The target is polyphosphate kinase from Dinoroseobacter, possibly a single domain of it: MKALRAFCAVSWLAPAWVAAASLPAFAHPHIFIDAGATLVFDEEGRLGAVRIVWAYDSLFSLVVVEERGLDPDFDGVLEPGEAEQLSGFDMNWIEGFAGDSYLLAGGAEVPLTRPLEYDAAYEEGRVVSTHLRALETRVAVGAEPVILQIYDPTYYTSYEIDLPVRLENAPEGCVAEVYVPDPEAASEQLVAALQEFAGSDDPLFEDDFPAVGDLFAHEVRVTCGP

The starting binder is a 118-residue nanobody: EVQLVESGGGLVQPGGSLRLSCTASGMILSDYPSGWYRQAPGNQRELAATITTGGIINYADSVKGRFTISRDKNTVYLQMNSLKPEDTAVYYCHLLFRGPGGMEFDYWGQGTQVTVSS

The two are predicted to dock like this:
Amino acid sequence: MKALRAFCAVSWLAPAWVAAASLPAFAHPHIFIDAGATLVFDEEGRLGAVRIVWAYDSLFSLVVVEERGLDPDFDGVLEPGEAEQLSGFDMNWIEGFAGDSYLLAGGAEVPLTRPLEYDAAYEEGRVVSTHLRALETRVAVGAEPVILQIYDPTYYTSYEIDLPVRLENAPEGCVAEVYVPDPEAASEQLVAALQEFAGSDDPLFEDDFPAVGDLFAHEVRVTCGP
Amino acid sequence: EVQLVESGGGLVQPGGSLRLSCTASGMILSDYPSGWYRQAPGNQRELAATITTGGIINYADSVKGRFTISRDKNTVYLQMNSLKPEDTAVYYCHLLFRGPGGMEFDYWGQGTQVTVSS
């Protein structure tokens, strides 16, 4: 990640990280999640559900386990069976939260249900959760990609699709590919968007942070052919 | 391990000054909303001063003009001037973590006693 250079006071990059502590307006993202997905087909060969995996960064994971009293000696190790108490910790979604997962078919968004099944585990100092969301309308997949996007519109959370992506019960000829946007181009667009908002050194900058998270969206693109 | 440790409390005469410090270990404190709350005996804990990640500051009306919050990477400060007996309380450092879907986690220090005695 490159430091952002041209912004007045101003700008920034990842760990991969970062230019200056004196630029708090560029403290986004705050949470880093490694993501995976399983696209689940029904017996008629239609896409019917997605199962999402979120592996939280180690600092956020520490906060979660400490808040629940699950690591009382603070050694980063849970007792046997304690990880089961994590199930559901991240599933009480506030109104308006879309789950940071978006499914597109034929250029249109396909609504997903709230989580139907979920669980959590603790692996090597990281909390890992899974949840299943059904498509409200099942989708036939052909040569035009069906796209699963994983991103936070506010870019408070950075998602990378770098855990396994799988197809379950998929017809023969279906493939899934992960798309990663060009990080340099995304960073340049972020700087441009921030320049537009921060041209006045406005103390409300954090409250008016642009909704630029889609610039960093990783996608799973699924096609099924002949 | 994440720990918040307050210091700088003590006994002071009315009109005096104190500077509280809160040091976070195991993290960069300036990446999170933080602040100072206080609790006098018999009262609920109340906000004194907060600062967001973006540097937006909020003060309780009772301390505006007398208290100043500031921070660096690992420390948040409360400069308290023109102290009054009514400022007598245990002062707690606070740090807020947020997560996807509206998760919020509060971290509190153990508190430091401030006593303003005539």
């Amino acid at each position: 990640m490159k430091a952002l250079r041209a912004f007045c006071a101003v700008s920034w990059l990842a760990p991969a990280w970062v230019a200056a502590a004196s630029l708090p307006a560029f403290a986004h993202p705050h949470i880093f999640i490694d993501a995976g997905a399983t696209l689940v087909f029904d017996e008629e060969g239609r896409l019917g559900a997605v199962r999402i995996v979120w592996a939280y960064d180690s600092l956020f994971s520490l906060v979660v386990v400490e808040e629940r009293g699950l690591d009382p000696d603070f050694d980063g190790v849970l007792e046997p069976g304690e990880a089961e108490q994590l199930s559901g910790f991240d599933m009480n979604w506030i109104e308006g939260f879309a789950g940071d997962s978006y499914l597109l078919a034929g250029g249109a968004e396909v609504p997903l249900t709230r989580p139907l099944e979920y669980d959590a585990a603790y692996e090597e100092g990281r909390v890992v959760s899974t949840h299943l969301r059904a498509l409200e309308t099942r989708v036939a997949v052909g040569a035009e990609p069906v796209i699963l996007q994983i991103y936070d519109p506010t870019y408070y959370t950075s998602y990378e699709i770098d855990l396994p992506v799988r197809l379950e019960n998929a017809p023969e000829g279906c493939v899934a590919e992960v798309y990663v946007p060009d990080p340099e181009a995304a960073s340049e667009q972020l700087v441009a968007a921030l320049q537009e908002f921060a041209g006045s050194d406005d103390p409300l900058f954090e409250d008016d942070f642009p909704a630029v998270g889609d610039l960093f969206a990783h996608e799973v693109r699924v096609t099924c052919g002949p | 391990e994440v720990q918040l440790v307050e210091s700088g409390g003590g006994l002071v005469q009315p009109g005096g000054s104190l500077r509280l410090s809160c040091t976070a270990s195991g993290m960069i404190l300036s990446d999170y909303p933080s602040g100072w709350y206080r609790q006098a005996p018999g009262n609920q804990r109340e906000l004194a001063a907060t600062i967001t990640t973006g540097g937006i500051i909020n003060y309780a009306d009772s301390v505006k003009g007398r208290f100043t919050i500031s921070r660096d990477k690992n420390t948040v400060y409360l400069q308290m001037n023109s102290l009054k007996p009514e400022d007598t309380a245990v002062y707690y450092c606070h740090l807020l973590f947020r997560g996807p879907g509206g998760m919020e986690f509060d971290y509190w220090g153990q508190g430091t006693q401030v006593t303003v005695s005539s």

The site combines a largely hydrophobic helical face (Leu59, Phe60, Leu62, Val63 and Val64, beside Glu66 and Glu67), the strand aromatics Trp54 and Tyr56, and loops bearing Phe89 to Ile94 and Tyr156. The nanobody, numbered sequentially, engages it mostly through CDR3.

All structures and outcomes here come from computation, and none reflects a measured affinity. Each candidate is compared with its parent, the best design so far.

## Candidate 1: Gly102Pro

Gly102Pro, in CDR3, is predicted to be severely damaging. The glycine only grazes target Ile94, yet with proline the model cannot place the binder reliably. Proline restricts the backbone, so the loop may need a shape that glycine allows.

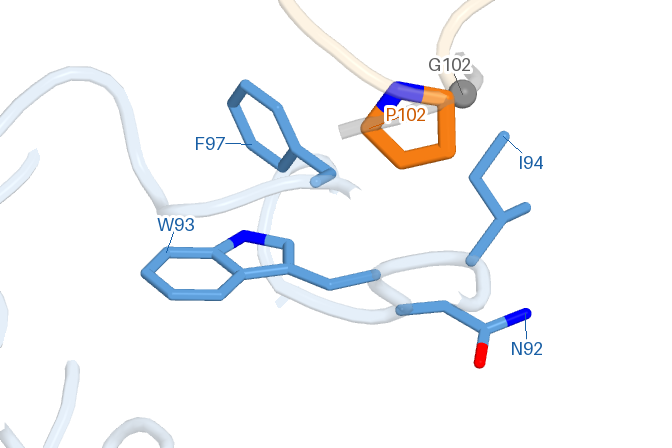
Gly102Pro near target Trp93 and Ile94, with the old side chain gray, the new one orange and target residues blue. In every panel, a dashed line is a polar contact in that particular model; a bond that most other predictions lack is treated as absent in the text.

## Candidate 2: Met103Gln and Asp106Phe

Together, the CDR3 substitutions Met103Gln and Asp106Phe are expected to help. Methionine lies against target Tyr56, Phe60, Phe89 and Asp90, whereas glutamine lightly meets Phe89, Asp90 and Asn92, a more polar setting that may suit its amide. Phe106 brushes target Val63 and Glu67, where aspartate had no stable contact and its charge may have been unwelcome.

Elsewhere, binder Val2, Asp31 and Phe97 gain contacts with target Leu59, Ala27 and Phe60, respectively, while binder Glu1, Tyr32 and Thr53 lose contacts. Neither substitution can be credited alone, and both enter the parent.

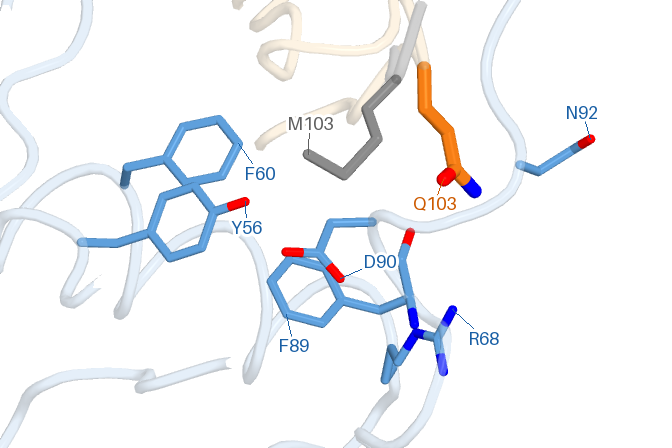
Met103Gln with target Tyr56, Phe60, Phe89, Asp90 and Asn92.

## Candidate 3: Arg98Leu

Arg98Leu, in CDR3, is predicted to be tolerated, with no clear gain. Like arginine, leucine rests against target Tyr156 and hydrogen-bonds to it through the backbone, so the positive charge seems dispensable. Binder Gln103 adds a hydrogen bond to the backbone of target Phe89. The parent keeps arginine.

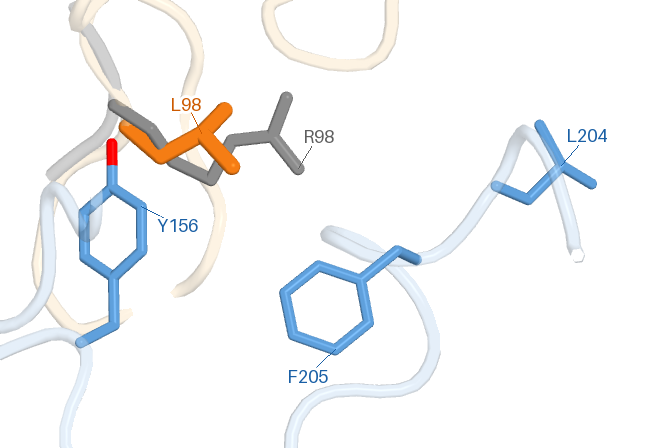
Arg98Leu beside target Tyr156, Leu204 and Phe205.

## Candidate 4: Gly101Leu

With Gly101Leu in CDR3, the nanobody is far less likely to bind, by the model. The glycine makes a backbone-to-backbone hydrogen bond with target Ile94, while the leucine variant yields no trustworthy complex. Such close approach of two main chains probably leaves little room for a side chain.

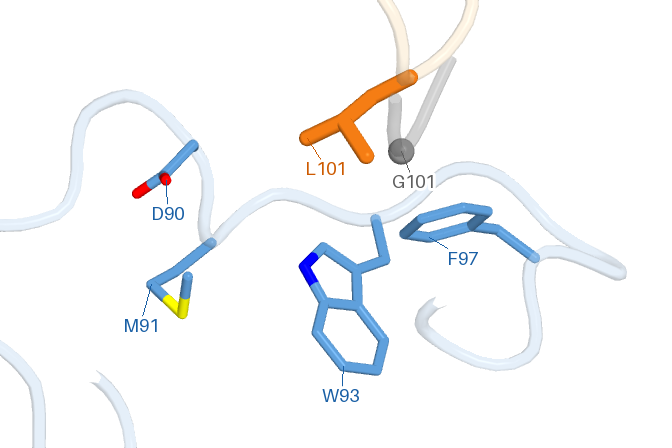
Gly101Leu among target Asp90, Met91, Trp93 and Phe97.

## Candidate 5: Arg98Tyr

Arg98Tyr ranks level with the parent and is not adopted. Both the backbone hydrogen bond and the packing with target Tyr156 persist. An aromatic ring could in principle stack on that tyrosine, but no advantage appears.

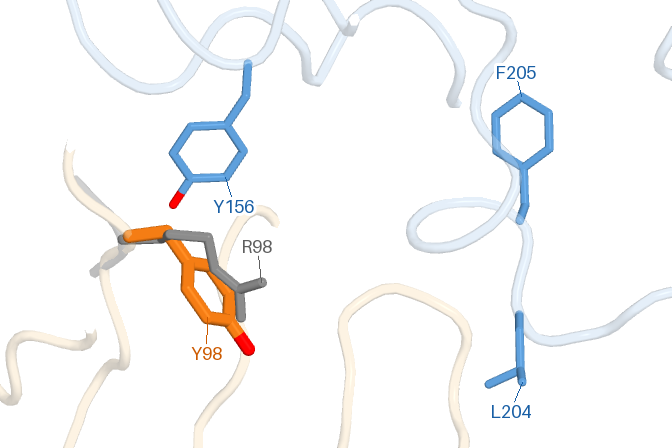
Arg98Tyr with target Tyr156, Leu204 and Phe205.

## Candidate 6: Pro100Leu

Pro100Leu, in CDR3, is far inferior by the score. Proline sits against target Ile31, Trp54 and Tyr56, and leucine keeps these while adding Ile33 and Phe97. Binder Gln103 and Phe105 also gain contacts, so the contacts do not explain the decline. Proline's ring may hold the loop in a shape that matters more than extra hydrophobic surface.

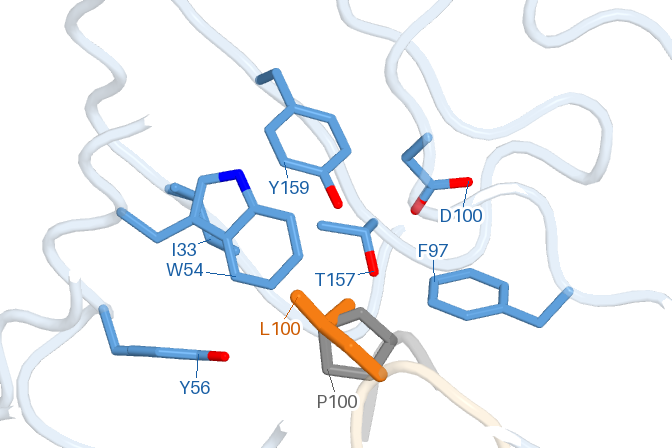
Pro100Leu among target Ile33, Trp54, Tyr56 and Phe97.

## Candidate 7: Gly101Tyr

Gly101Tyr is expected to hurt badly. In place of glycine's backbone pairing with target Ile94, the model finds no dependable arrangement of the two proteins. Aromatic bulk appears as hard to accommodate as leucine.

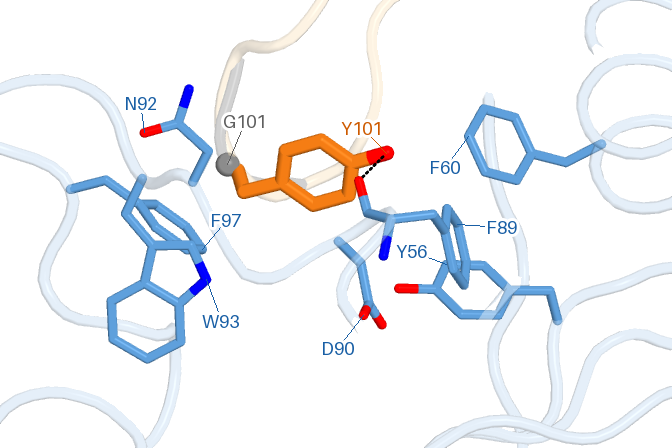
Gly101Tyr with target Phe89, Asp90, Trp93 and Phe97.

## Candidate 8: Arg98Ile

By the score, Arg98Ile is equivalent to the parent, which stays unchanged. Isoleucine preserves both interactions with target Tyr156, although binder Asp31 loses touch with target Ala27. Charged, aromatic and aliphatic residues all serve here, plausibly because each offers the same backbone and some nonpolar surface.

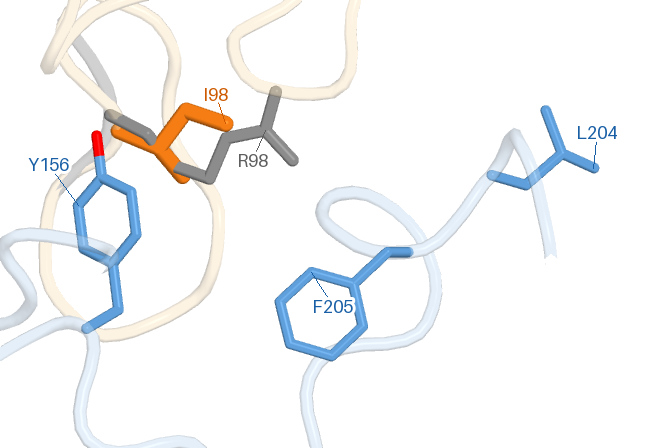
Arg98Ile next to target Tyr156, Leu204 and Phe205.

## Candidate 9: Thr53Ile and Gly101Glu

Combining Thr53Ile in CDR2 with Gly101Glu ranks much worse. Ile53 skims target His30, where the parent's threonine has no lasting contact. Glu101 retains the backbone bond to target Ile94 and presses against Asp90, Trp93 and Phe97, while binder Pro100 loses target Trp54 and binder Phe105 loses target Phe89.

Crowding at 101 would fit the leucine and tyrosine results, and a carboxylate beside Asp90 may add repulsion. However, the two substitutions cannot be separated.

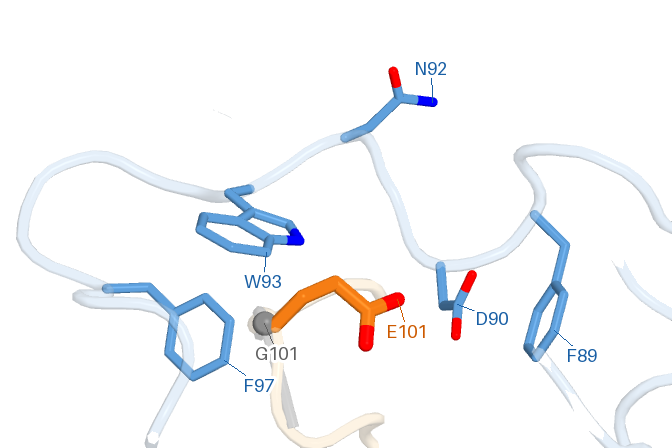
Gly101Glu beside target Asp90, Trp93 and Phe97.

## Candidate 10: Gly99Ser

Gly99Ser, in CDR3, is predicted to be advantageous and is carried forward. Serine makes the same faint contacts as glycine with target Ile31 and Phe60, but neighboring Pro100 now also reaches target Phe97. A small side chain may steady the loop without crowding it.

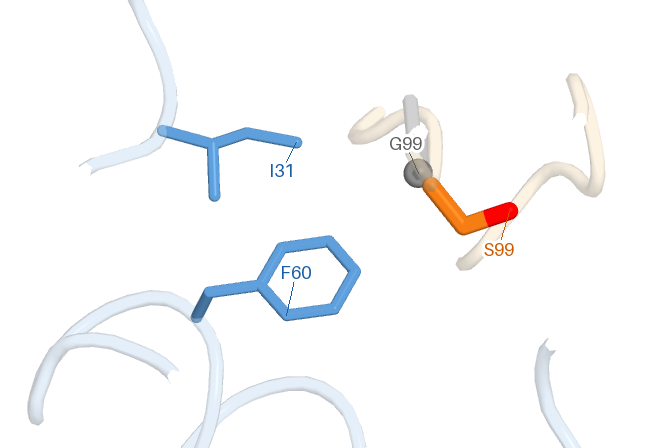
Gly99Ser near target Ile31 and Phe60.

## Candidate 11: Asp31Trp and Phe105Val

Asp31Trp in CDR1, paired with Phe105Val in CDR3, is inferior by the score. Trp31 keeps aspartate's contact with target Ala27 and adds a backbone hydrogen bond to His30. Phe105 spans target Phe60, Val64, Glu67 and Phe89, whereas valine meets Val63, Val64 and Glu67, missing both aromatic rings.

Binder Phe106 gains a backbone bond to target Glu67, and binder Pro100 loses target Phe97. Lost aromatic packing is a plausible cause, though neither substitution is tested alone.

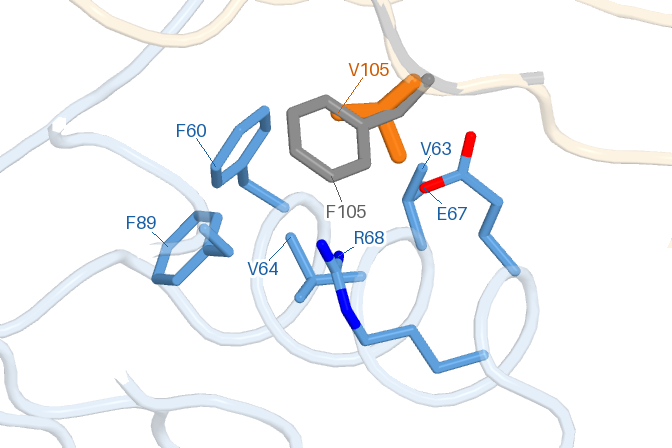
Phe105Val with target Phe60, Val63, Val64, Glu67 and Phe89.

## Candidate 12: Tyr107Phe

Tyr107Phe, at the end of CDR3, makes the nanobody more likely to bind, by the model. Removing the hydroxyl gives up contact with target Glu66, but the ring stays on Leu62 and Val63, and binder framework residue Val2 gains Leu62. This patch seems to prefer a purely nonpolar partner. The candidate becomes the parent.

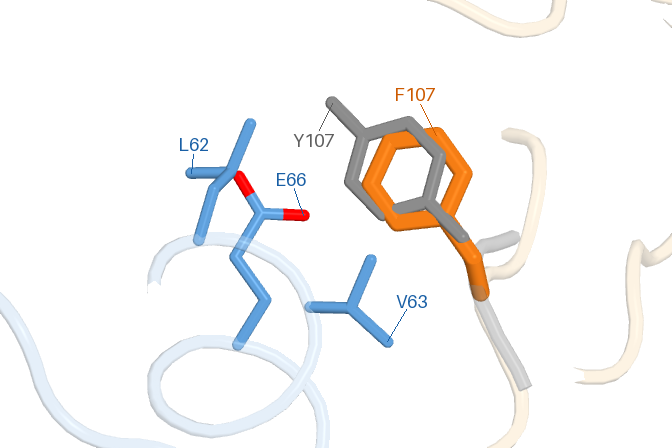
Tyr107Phe against target Leu62, Val63 and Glu66.

## Candidate 13: Leu29Phe

Leu29Phe, in CDR1, ranks worse. Neither residue touches the target consistently, but binder Val2 loses target Leu62. Any effect is presumably indirect, perhaps from the larger ring disturbing the nanobody's own packing.

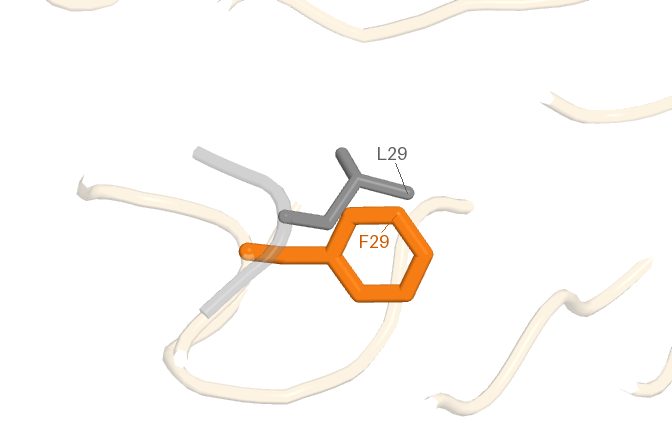
Leu29Phe, with no target residue close enough to be drawn.

## Candidate 14: Ile56Thr

The CDR2 substitution Ile56Thr is predicted to be neutral and is not retained. Although Ile56 contacts target Pro203 in the starting design, it has no stable partner in this parent. Threonine finds none either, which may be why the added polarity matters little.

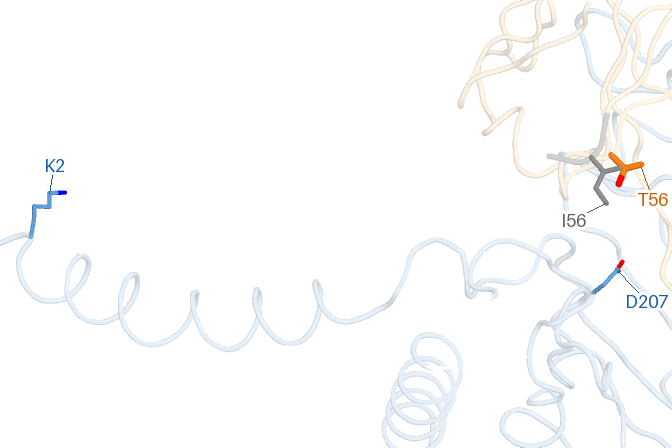
Ile56Thr with target Lys2 and Asp207.

## Candidate 15: Thr52Arg

Thr52Arg, also in CDR2, is expected to hurt. Threonine lightly touches target Glu206, while arginine forms no persistent contact despite its complementary charge. Binder Gln103 gains hydrogen bonds to the backbones of target Phe89 and Met91, so the contacts leave the decline largely unexplained.

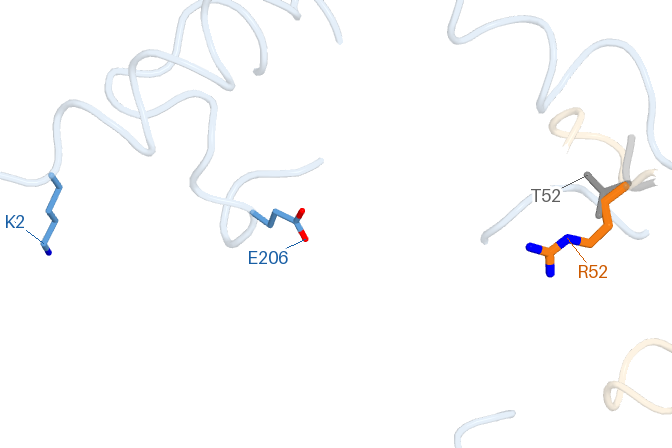
Thr52Arg near target Lys2 and Glu206.

## The resulting design

Candidate 12 is the best overall, carrying Gly99Ser, Met103Gln, Asp106Phe and Tyr107Phe. It ranks far better than the start, and its interface is predicted with confidence.

Its sequence is: EVQLVESGGGLVQPGGSLRLSCTASGMILSDYPSGWYRQAPGNQRELAATITTGGIINYADSVKGRFTISRDKNTVYLQMNSLKPEDTAVYYCHLLFRSPGGQEFFFWGQGTQVTVSS

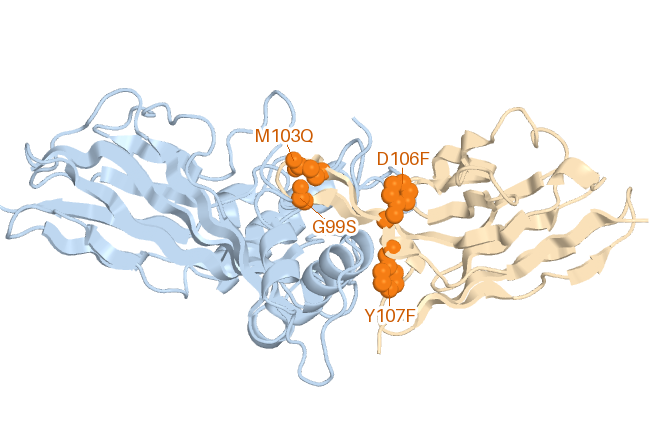
The final complex, with the target pale blue, the binder pale orange and side chains that differ from the start as orange spheres.

## What this target wants

The predictions favor aromatic side chains on the target's hydrophobic helical face. Binder Phe97 covers Leu59, Phe60 and Val63, binder Phe105 bridges Phe60 and Val64 to Phe89, and binder Phe107 covers Leu62 and Val63. Binder Val2 and Met27 extend this nonpolar surface.

At the CDR3 tip, they favor compact residues: Ser99, Pro100 against the target's Trp54, Tyr56 and Phe97, Gly101 paired with the target's Ile94 backbone, and Gly102. Binder Gln103, which hydrogen-bonds to the backbone of target Asn92, and Phe106 are supported as a pair. Position 98 accepts varied side chains against target Tyr156, while binder Thr53 supplies a hydrogen bond to target Glu206.

The models argue against side chains at binder position 101, leucine at 100, proline at 102, phenylalanine at 29, arginine at 52 and, less certainly, a smaller residue at 105. Above all, they favor preserving the CDR3 tip, even where a larger side chain would make more contacts.